# Recognition of a Campylobacter helix-turn-helix regulator by a nanobody

The target is a helix-turn-helix transcriptional regulator from Campylobacter, or possibly one domain of it.

Target sequence: MKNEAALAVGARLASVRKAENLKQIQMAKKFDVSPRIYSYIESGVSPLRPEMMIILFKEFKVDLQWLITGEAIPTSKEVLNTMRVK

Starting nanobody: QVQLQESGGGLVQAGGSLRLSCAASGSISEYDFMGWYRQAPGKQREFVAISYLTITDYAGSVKGRFTISRDNAKNTVYLQMNSLEPEDTAVYYCNVLNVYDSYWGQGTQVTVSA

Predicted structure:
Amino acid sequence: MKNEAALAVGARLASVRKAENLKQIQMAKKFDVSPRIYSYIESGVSPLRPEMMIILFKEFKVDLQWLITGEAIPTSKEVLNTMRVK
Amino acid sequence: QVQLQESGGGLVQAGGSLRLSCAASGSISEYDFMGWYRQAPGKQREFVAISYLTITDYAGSVKGRFTISRDNAKNTVYLQMNSLEPEDTAVYYCNVLNVYDSYWGQGTQVTVSA
Repeated sequence: MKNEAALAVGARLASVRKAENLKQIQMAKKFDVSPRIYSYIESGVSPLRPEMMIILFKEFKVDLQWLITGEAIPTSKEVLNTMRVK
Repeated sequence: QVQLQESGGGLVQAGGSLRLSCAASGSISEYDFMGWYRQAPGKQREFVAISYLTITDYAGSVKGRFTISRDNAKNTVYLQMNSLEPEDTAVYYCNVLNVYDSYWGQGTQVTVSA
């Protein structure tokens, strides 16, 4: 049984990747993980890693509260573009 | 479980300074994100500052005026607020965030008078 929270986080991560027109292998390279590990994180089998969160925040301009909880806390227009997945 | 207690809020004149503190209890790792958010009346809660290990970042509106710092031995995060403006008036919330969940304090009121 997969954790519903982990499934939702993975789905939001996938939406960030798709908004950047990136494939999973390209994301894996950006986060310095194997494509298999990245796939597990995106599918909710494995949790995010804290170092991925900082890259998502600094480089992808992701609202981390939205990423983890699904509840947006607006700080910029870029954050609004990534909040379409819930 | 994580419990958070903010302190240091109050009334201050524009141009003044305040220092907020937030003590975390419970299961806290040095790899948890700690941060500050704020909510003005009638507005949505907004990001102010975040600290993770040695990395910090700030909302554009406070950059250069506010400084977040963290004492991992005490599980405490601080927000030094300088050059305060009336637009900084809000309830300030401490936050602990990890890959699983987000935890919030009760908030401390900061009021900046003209």

The site is mostly helical. Target Pro50, Met53, Ile54, Phe57, Leu64 and Ile68 form a nonpolar surface, with Lys58 and Gln65 as polar neighbours and loops around Pro47 and Ile73 on its flanks. The nanobody meets it with framework residues and all three binding loops, CDR1 to CDR3.

Nothing here has been assayed: structures and effects on binding all come from a model. Numbering is sequential along each chain and follows no antibody scheme. Each round changes the nanobody and compares the result with the working design, the best so far.

## Round 1: phenylalanine 33 to methionine, aspartate 101 to tyrosine, serine 102 to histidine

This variant shows a large loss of predicted affinity, and no reliable complex emerges. In the starting design, Phe33 of CDR1 rests against target Pro50, Met53, Ile54 and Leu64, while Ser102 of CDR3 hydrogen-bonds to target Gln65. Losing either the ring or the small hydroxyl side chain could contribute.

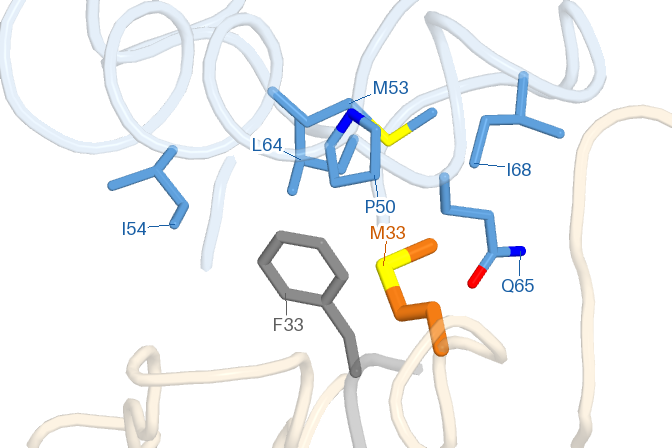
Phenylalanine 33 to methionine near target Met53, Ile54 and Leu64, with the old side chain gray, the new one orange and target residues blue. Here and below, any dashes link polar atoms that lie close in one sampled model; some don't hold up in repeat predictions, and the text doesn't count them.

## Round 2: serine 29 to aspartate, aspartate 57 to isoleucine, asparagine 98 to threonine

The predicted consequence is greatly weakened binding, without a dependable pose. Ser29 has no lasting target contact, Asp57 of CDR2 lies against target Phe57, and Asn98 only grazes target Met53 and Ile68. Isoleucine should suit an aromatic neighbour, so the contacts leave this loss unexplained.

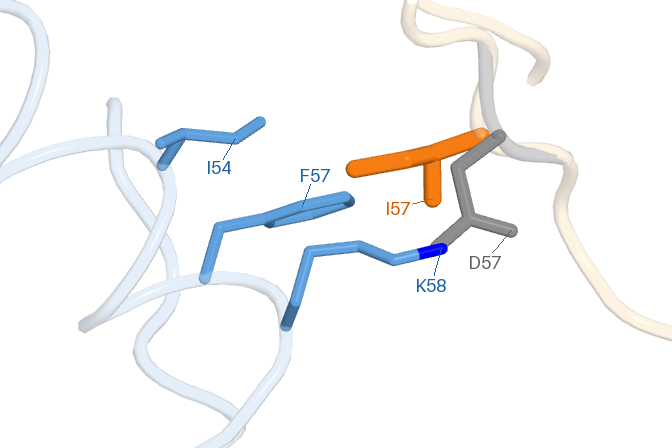
Aspartate 57 to isoleucine, overlaid on the earlier pose near target Ile54, Phe57 and Lys58.

## Round 3: asparagine 95 to threonine, aspartate 101 to proline

Predicted affinity goes down steeply, and the binder's placement becomes uncertain. Asn95 of CDR3 hydrogen-bonds to target Gln65, which the shorter threonine may not reach. Proline could also distort the loop at position 101, where aspartate brushes target Ile68.

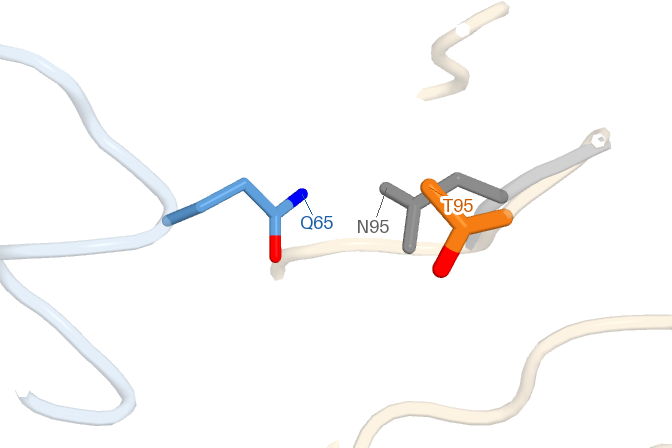
Asparagine 95 to threonine, overlaid on the earlier pose beside target Gln65.

## Round 4: tyrosine 31 to leucine, isoleucine 55 to valine, asparagine 95 to aspartate

Swapped into the working design, these changes severely impair predicted binding, leaving no credible complex. Aspartate keeps the shape of Asn95 but trades its hydrogen-bond donor for a charge, perhaps a poorer match for target Gln65. Valine also shortens a side chain that leans on target Ile54, whereas Tyr31 hardly reaches target Pro50.

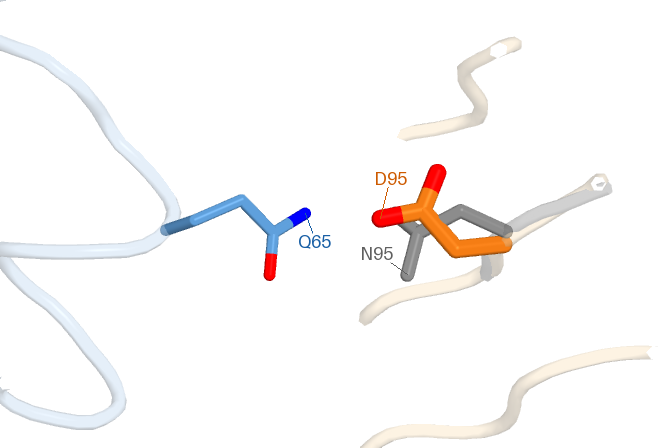
Asparagine 95 to aspartate, overlaid on the earlier pose beside target Gln65.

## Round 5: tyrosine 31 to aspartate, threonine 56 to valine, leucine 97 to lysine

According to the prediction, this binder is far worse at holding the target and has no clear pose. Tyr31 and Thr56 are peripheral, but Leu97 of CDR3 nestles among target Met53, Leu64, Gln65 and Ile68. A charge in that mostly nonpolar hollow is the likeliest cause.

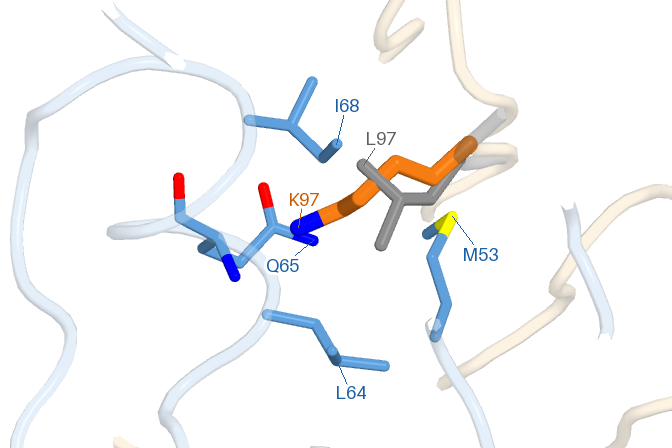
Leucine 97 to lysine, overlaid on the earlier pose among target Met53, Leu64, Gln65 and Ile68.

## Round 6: tyrosine 31 to arginine, phenylalanine 33 to glycine, leucine 97 to phenylalanine

The variant loses predicted affinity, and its pose shifts. Neither Arg31 nor Gly33 stays in contact with the target. Phe97 gives up target Met53 and reaches Thr69, framework Tyr37 loses its hydrogen bond to target Gln65, and binder Tyr52 slides from target Ile54 to Met53. A ring at 97 apparently cannot compensate for the one removed at 33.

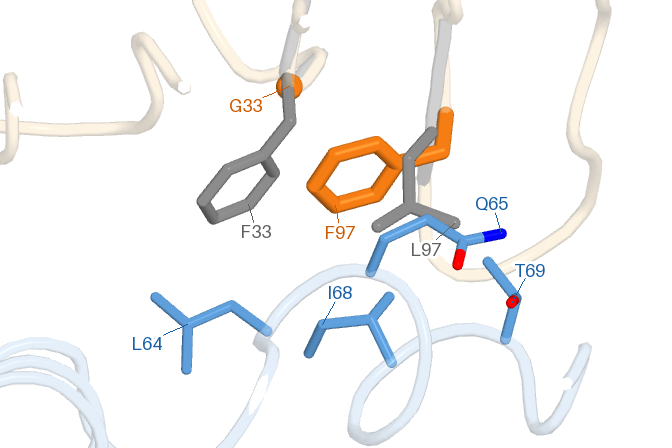
Leucine 97 to phenylalanine and phenylalanine 33 to glycine, with the old binder overlaid on the new pose near target Leu64, Gln65, Ile68 and Thr69.

## Round 7: tyrosine 31 to asparagine, aspartate 101 to alanine

The predicted consequence is strengthened binding, and this becomes the working design. Position 31 still only skims target Pro50, and position 101 target Ile68, so the contacts do not explain the gain. Removing a charge beside Ile68 may help.

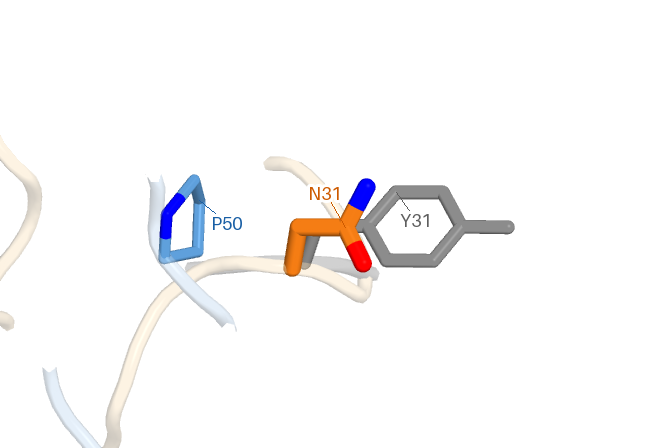
Tyrosine 31 to asparagine beside target Pro50.

## Round 8: phenylalanine 33 to threonine, tyrosine 52 to glycine

Predicted affinity falls sharply, with no trustworthy pose. Phe33 covers target Met53, Ile54 and Leu64, and Tyr52 of CDR2 covers target Pro50 and Ile54. Removing both rings probably leaves too little to fit against this helix.

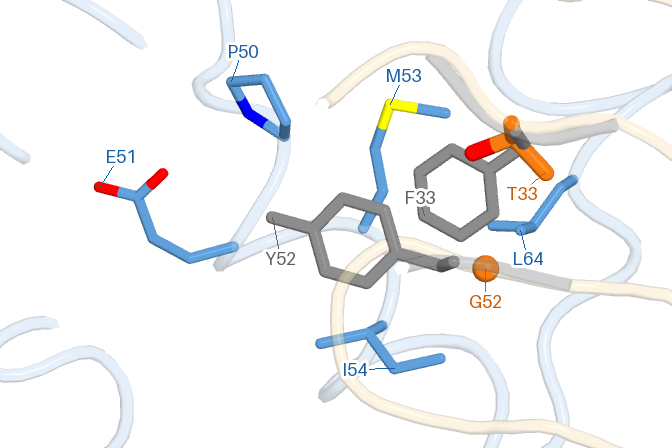
Phenylalanine 33 to threonine and tyrosine 52 to glycine, overlaid on the earlier pose near target Pro50, Met53 and Ile54.

## Round 9: isoleucine 55 to leucine, valine 99 to leucine, alanine 101 to glycine

In the working design, these changes greatly impair predicted binding. Val99 of CDR3 fits against target Leu48, Arg49, Pro50 and Met53, but the longer leucine retains only Leu48, suggesting that a compact side chain fits better. Position 55 moves from target Ile54 to Lys58, Gly101 remains marginal, and framework Trp104 picks up target Pro74.

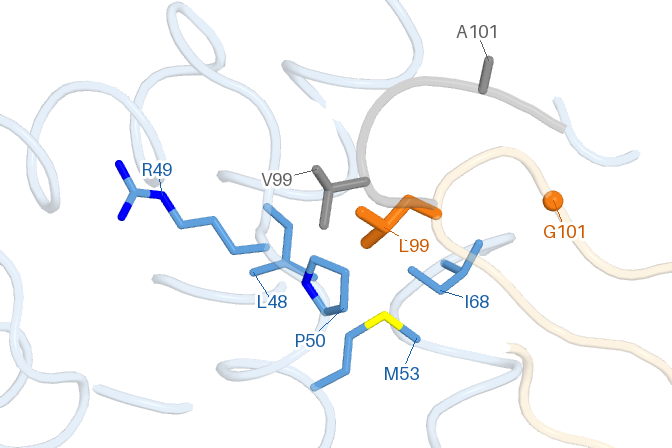
Valine 99 to leucine and alanine 101 to glycine near target Leu48, Arg49, Pro50, Met53 and Ile68.

## Round 10: isoleucine 50 to phenylalanine, asparagine 95 to histidine, tyrosine 100 to glycine

The model finds this binder much worse at holding the target and cannot place it reliably. Rings replace Ile50, which touches target Phe57, and Asn95, the partner of target Gln65, and either could crowd the interface. Glycine removes a light contact with target Pro47 and Ile68.

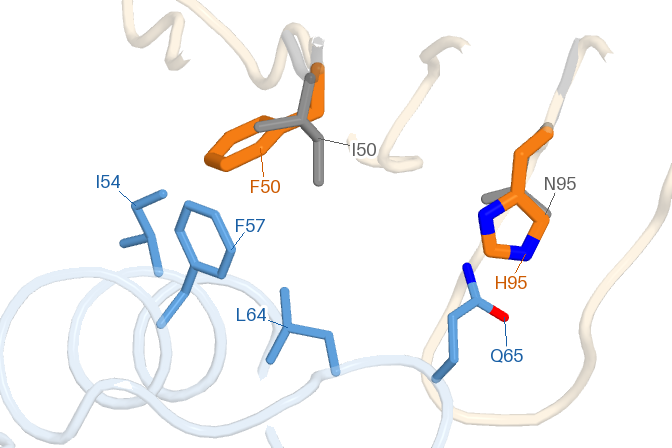
Isoleucine 50 to phenylalanine and asparagine 95 to histidine, overlaid on the earlier pose near target Phe57 and Gln65.

## Round 11: tyrosine 52 to glutamate, aspartate 57 to leucine, tyrosine 100 to histidine

The variant suffers a large predicted loss of affinity and yields no convincing complex. Leucine seems compatible with target Phe57, and Tyr100 makes only glancing contact. Suspicion falls on Glu52, which offers a charge where a ring covered target Pro50 and Ile54.

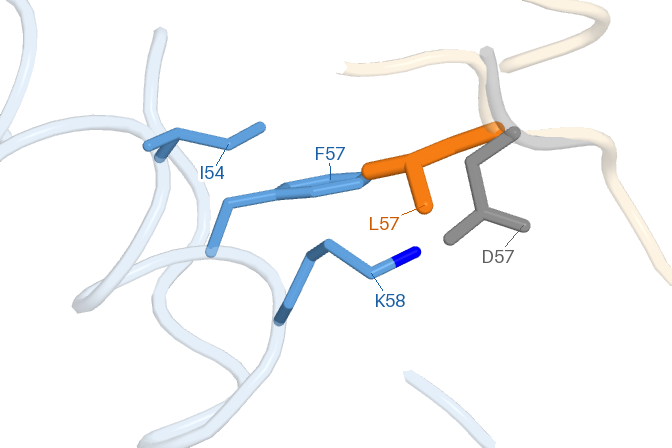
Aspartate 57 to leucine, overlaid on the earlier pose near target Ile54, Phe57 and Lys58.

## Round 12: asparagine 31 to aspartate, phenylalanine 33 to threonine, isoleucine 55 to phenylalanine

The expected consequence is much weaker binding, with the pose unresolved. Threonine again replaces the ring over target Met53, Ile54 and Leu64, and probably cannot fill that space. Phe55 may also crowd target Ile54, while position 31 has little contact to lose.

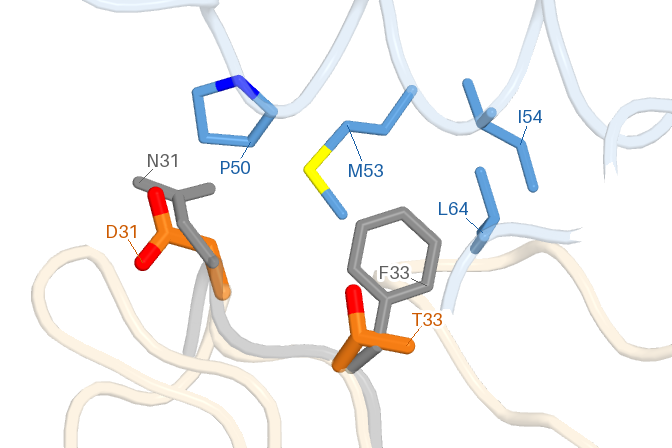
Phenylalanine 33 to threonine and asparagine 31 to aspartate, overlaid on the earlier pose near target Pro50, Met53, Ile54 and Leu64.

## Round 13: phenylalanine 33 to methionine, aspartate 57 to tryptophan, valine 99 to methionine

Predicted affinity goes down. Met33 keeps target Met53 and Leu64 but loses Ile54, and Met99 keeps target Leu48 and Met53 but loses Arg49 and Pro50. Trp57 extends from target Phe57 to Lys58, which seemingly does not offset the poorer fit of the flexible methionines.

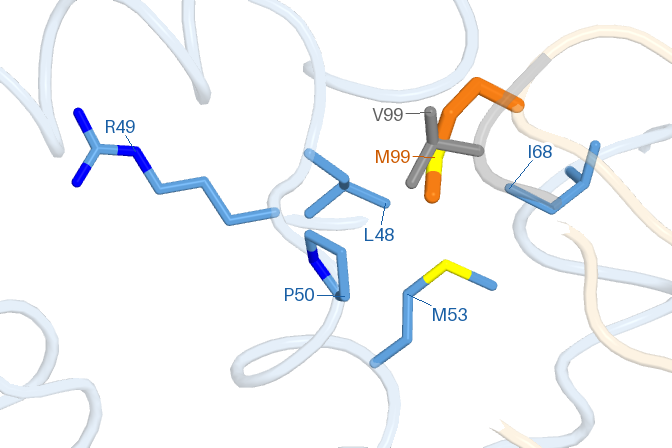
Valine 99 to methionine near target Leu48, Arg49, Pro50 and Met53.

## Round 14: asparagine 31 to glutamate, aspartate 57 to leucine, tyrosine 100 to tryptophan

Swapped in together, these changes boost predicted binding and join Ala101 in the working design. Leu57 lies against target Phe57 and Lys58, and the broad ring of Trp100 settles on target Lys2 and Pro47. Glu31 makes no sustained contact.

The added packing plausibly outweighs what is lost: Phe33 leaves target Leu64, Ile50 leaves target Phe57, and Val99 leaves target Met53. Leu57 also appeared in round 11, so its companions probably caused that decline.

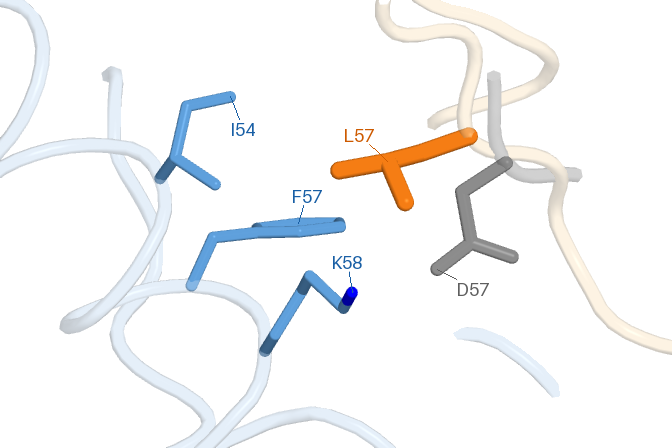
Aspartate 57 to leucine near target Ile54, Phe57 and Lys58.

## Round 15: phenylalanine 33 to glutamate, serine 102 to glycine

According to the prediction, the binder holds the target far less well and finds no settled position. Glutamate puts a charge where Phe33 meets nonpolar target Pro50, Met53 and Ile54. Glycine removes the hydroxyl that bonds to target Gln65. Either could be costly.

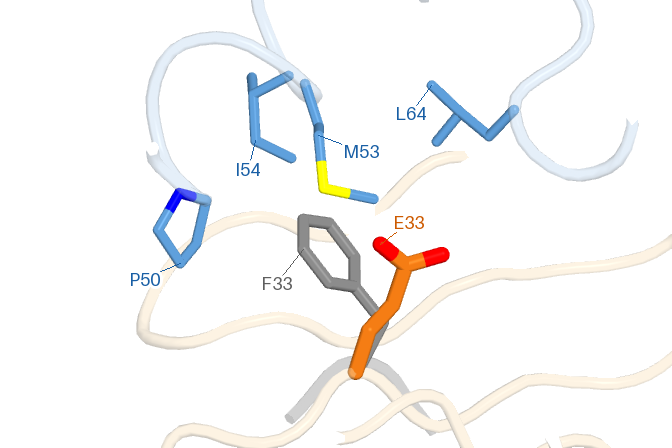
Phenylalanine 33 to glutamate, overlaid on the earlier pose near target Pro50, Met53 and Ile54.

## Round 16: phenylalanine 33 to tyrosine, isoleucine 55 to glutamate, leucine 57 to isoleucine

This variant gains predicted affinity and becomes the working design. Tyr33 keeps a ring against target Met53 and Ile54 and adds hydrogen bonds to the backbone of target Pro50 and Ile54. Glu55 still touches target Ile54 and forms a salt bridge with Lys58. Ile57 spans target Ile54, Phe57 and Lys58, and the unchanged Tyr52 now touches target Glu51 and bonds to its backbone.

Polar links added over preserved packing probably explain the gain, though no single change can be credited.

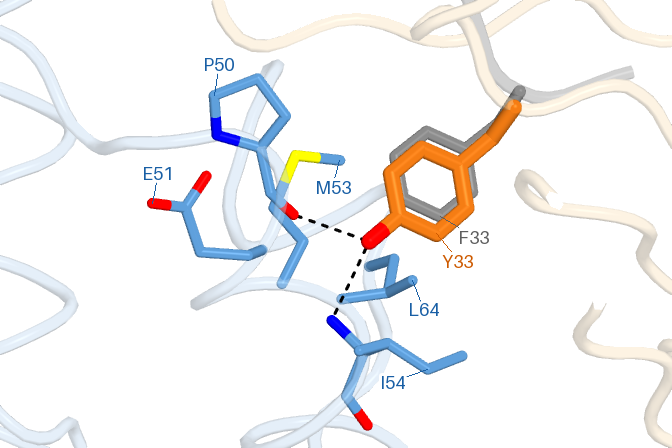
Phenylalanine 33 to tyrosine near target Pro50, Glu51, Met53 and Ile54.

## Round 17: tyrosine 52 to arginine, asparagine 95 to tryptophan

The predicted consequence is drastically weakened binding, with no reliable pose. Arginine replaces the ring lying over target Pro50, Glu51 and Ile54, and the nearby negative charge of Glu51 does not rescue the variant. Tryptophan is probably too bulky to take over the bond from Asn95 to target Gln65.

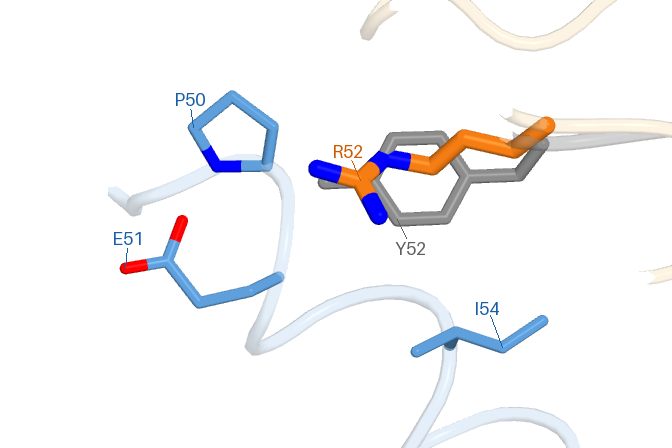
Tyrosine 52 to arginine, overlaid on the earlier pose near target Pro50, Glu51 and Ile54.

## The resulting design

The best design is that of round 16, which carries Glu31, Tyr33, Glu55, Ile57, Trp100 and Ala101. It is predicted to bind far better than the starting nanobody, with a confidently modelled interface.

Final nanobody: QVQLQESGGGLVQAGGSLRLSCAASGSISEEDYMGWYRQAPGKQREFVAISYLTETIYAGSVKGRFTISRDNAKNTVYLQMNSLEPEDTAVYYCNVLNVWASYWGQGTQVTVSA

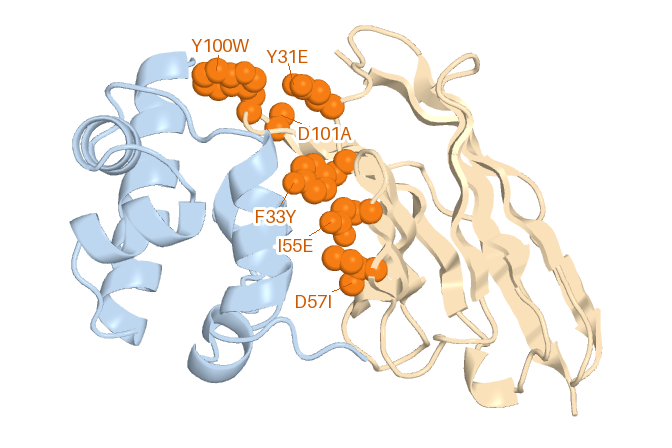
The final complex, with the target pale blue, the binder pale orange and side chains that differ from the start as orange spheres.

## What the target wants

Because changes always came in groups, each preference is an inference. The predictions favor aromatic rings at binder positions 33 and 52, with tyrosine providing both packing and backbone hydrogen bonds along target Pro50 to Ile54. Nearby, they favor glutamate at 55 for target Lys58, and leucine or isoleucine at 57 for target Phe57.

In CDR3, they favor leucine at 97 against target Met53, Leu64 and Ile68, compact valine at 99 against target Leu48 to Pro50, and tryptophan at 100 against target Lys2 and Pro47. Target Gln65 is served by hydrogen bonds from binder Tyr37, Asn95 and Ser102, and every variant that replaces Asn95 or Ser102 is predicted to fare much worse. Peripheral positions 31 and 101 accept glutamate and alanine.

The predictions argue against removing the rings at 33 and 52, placing charge at 33, 52 or 97, lengthening the side chain at 99, and disturbing the partners of target Gln65.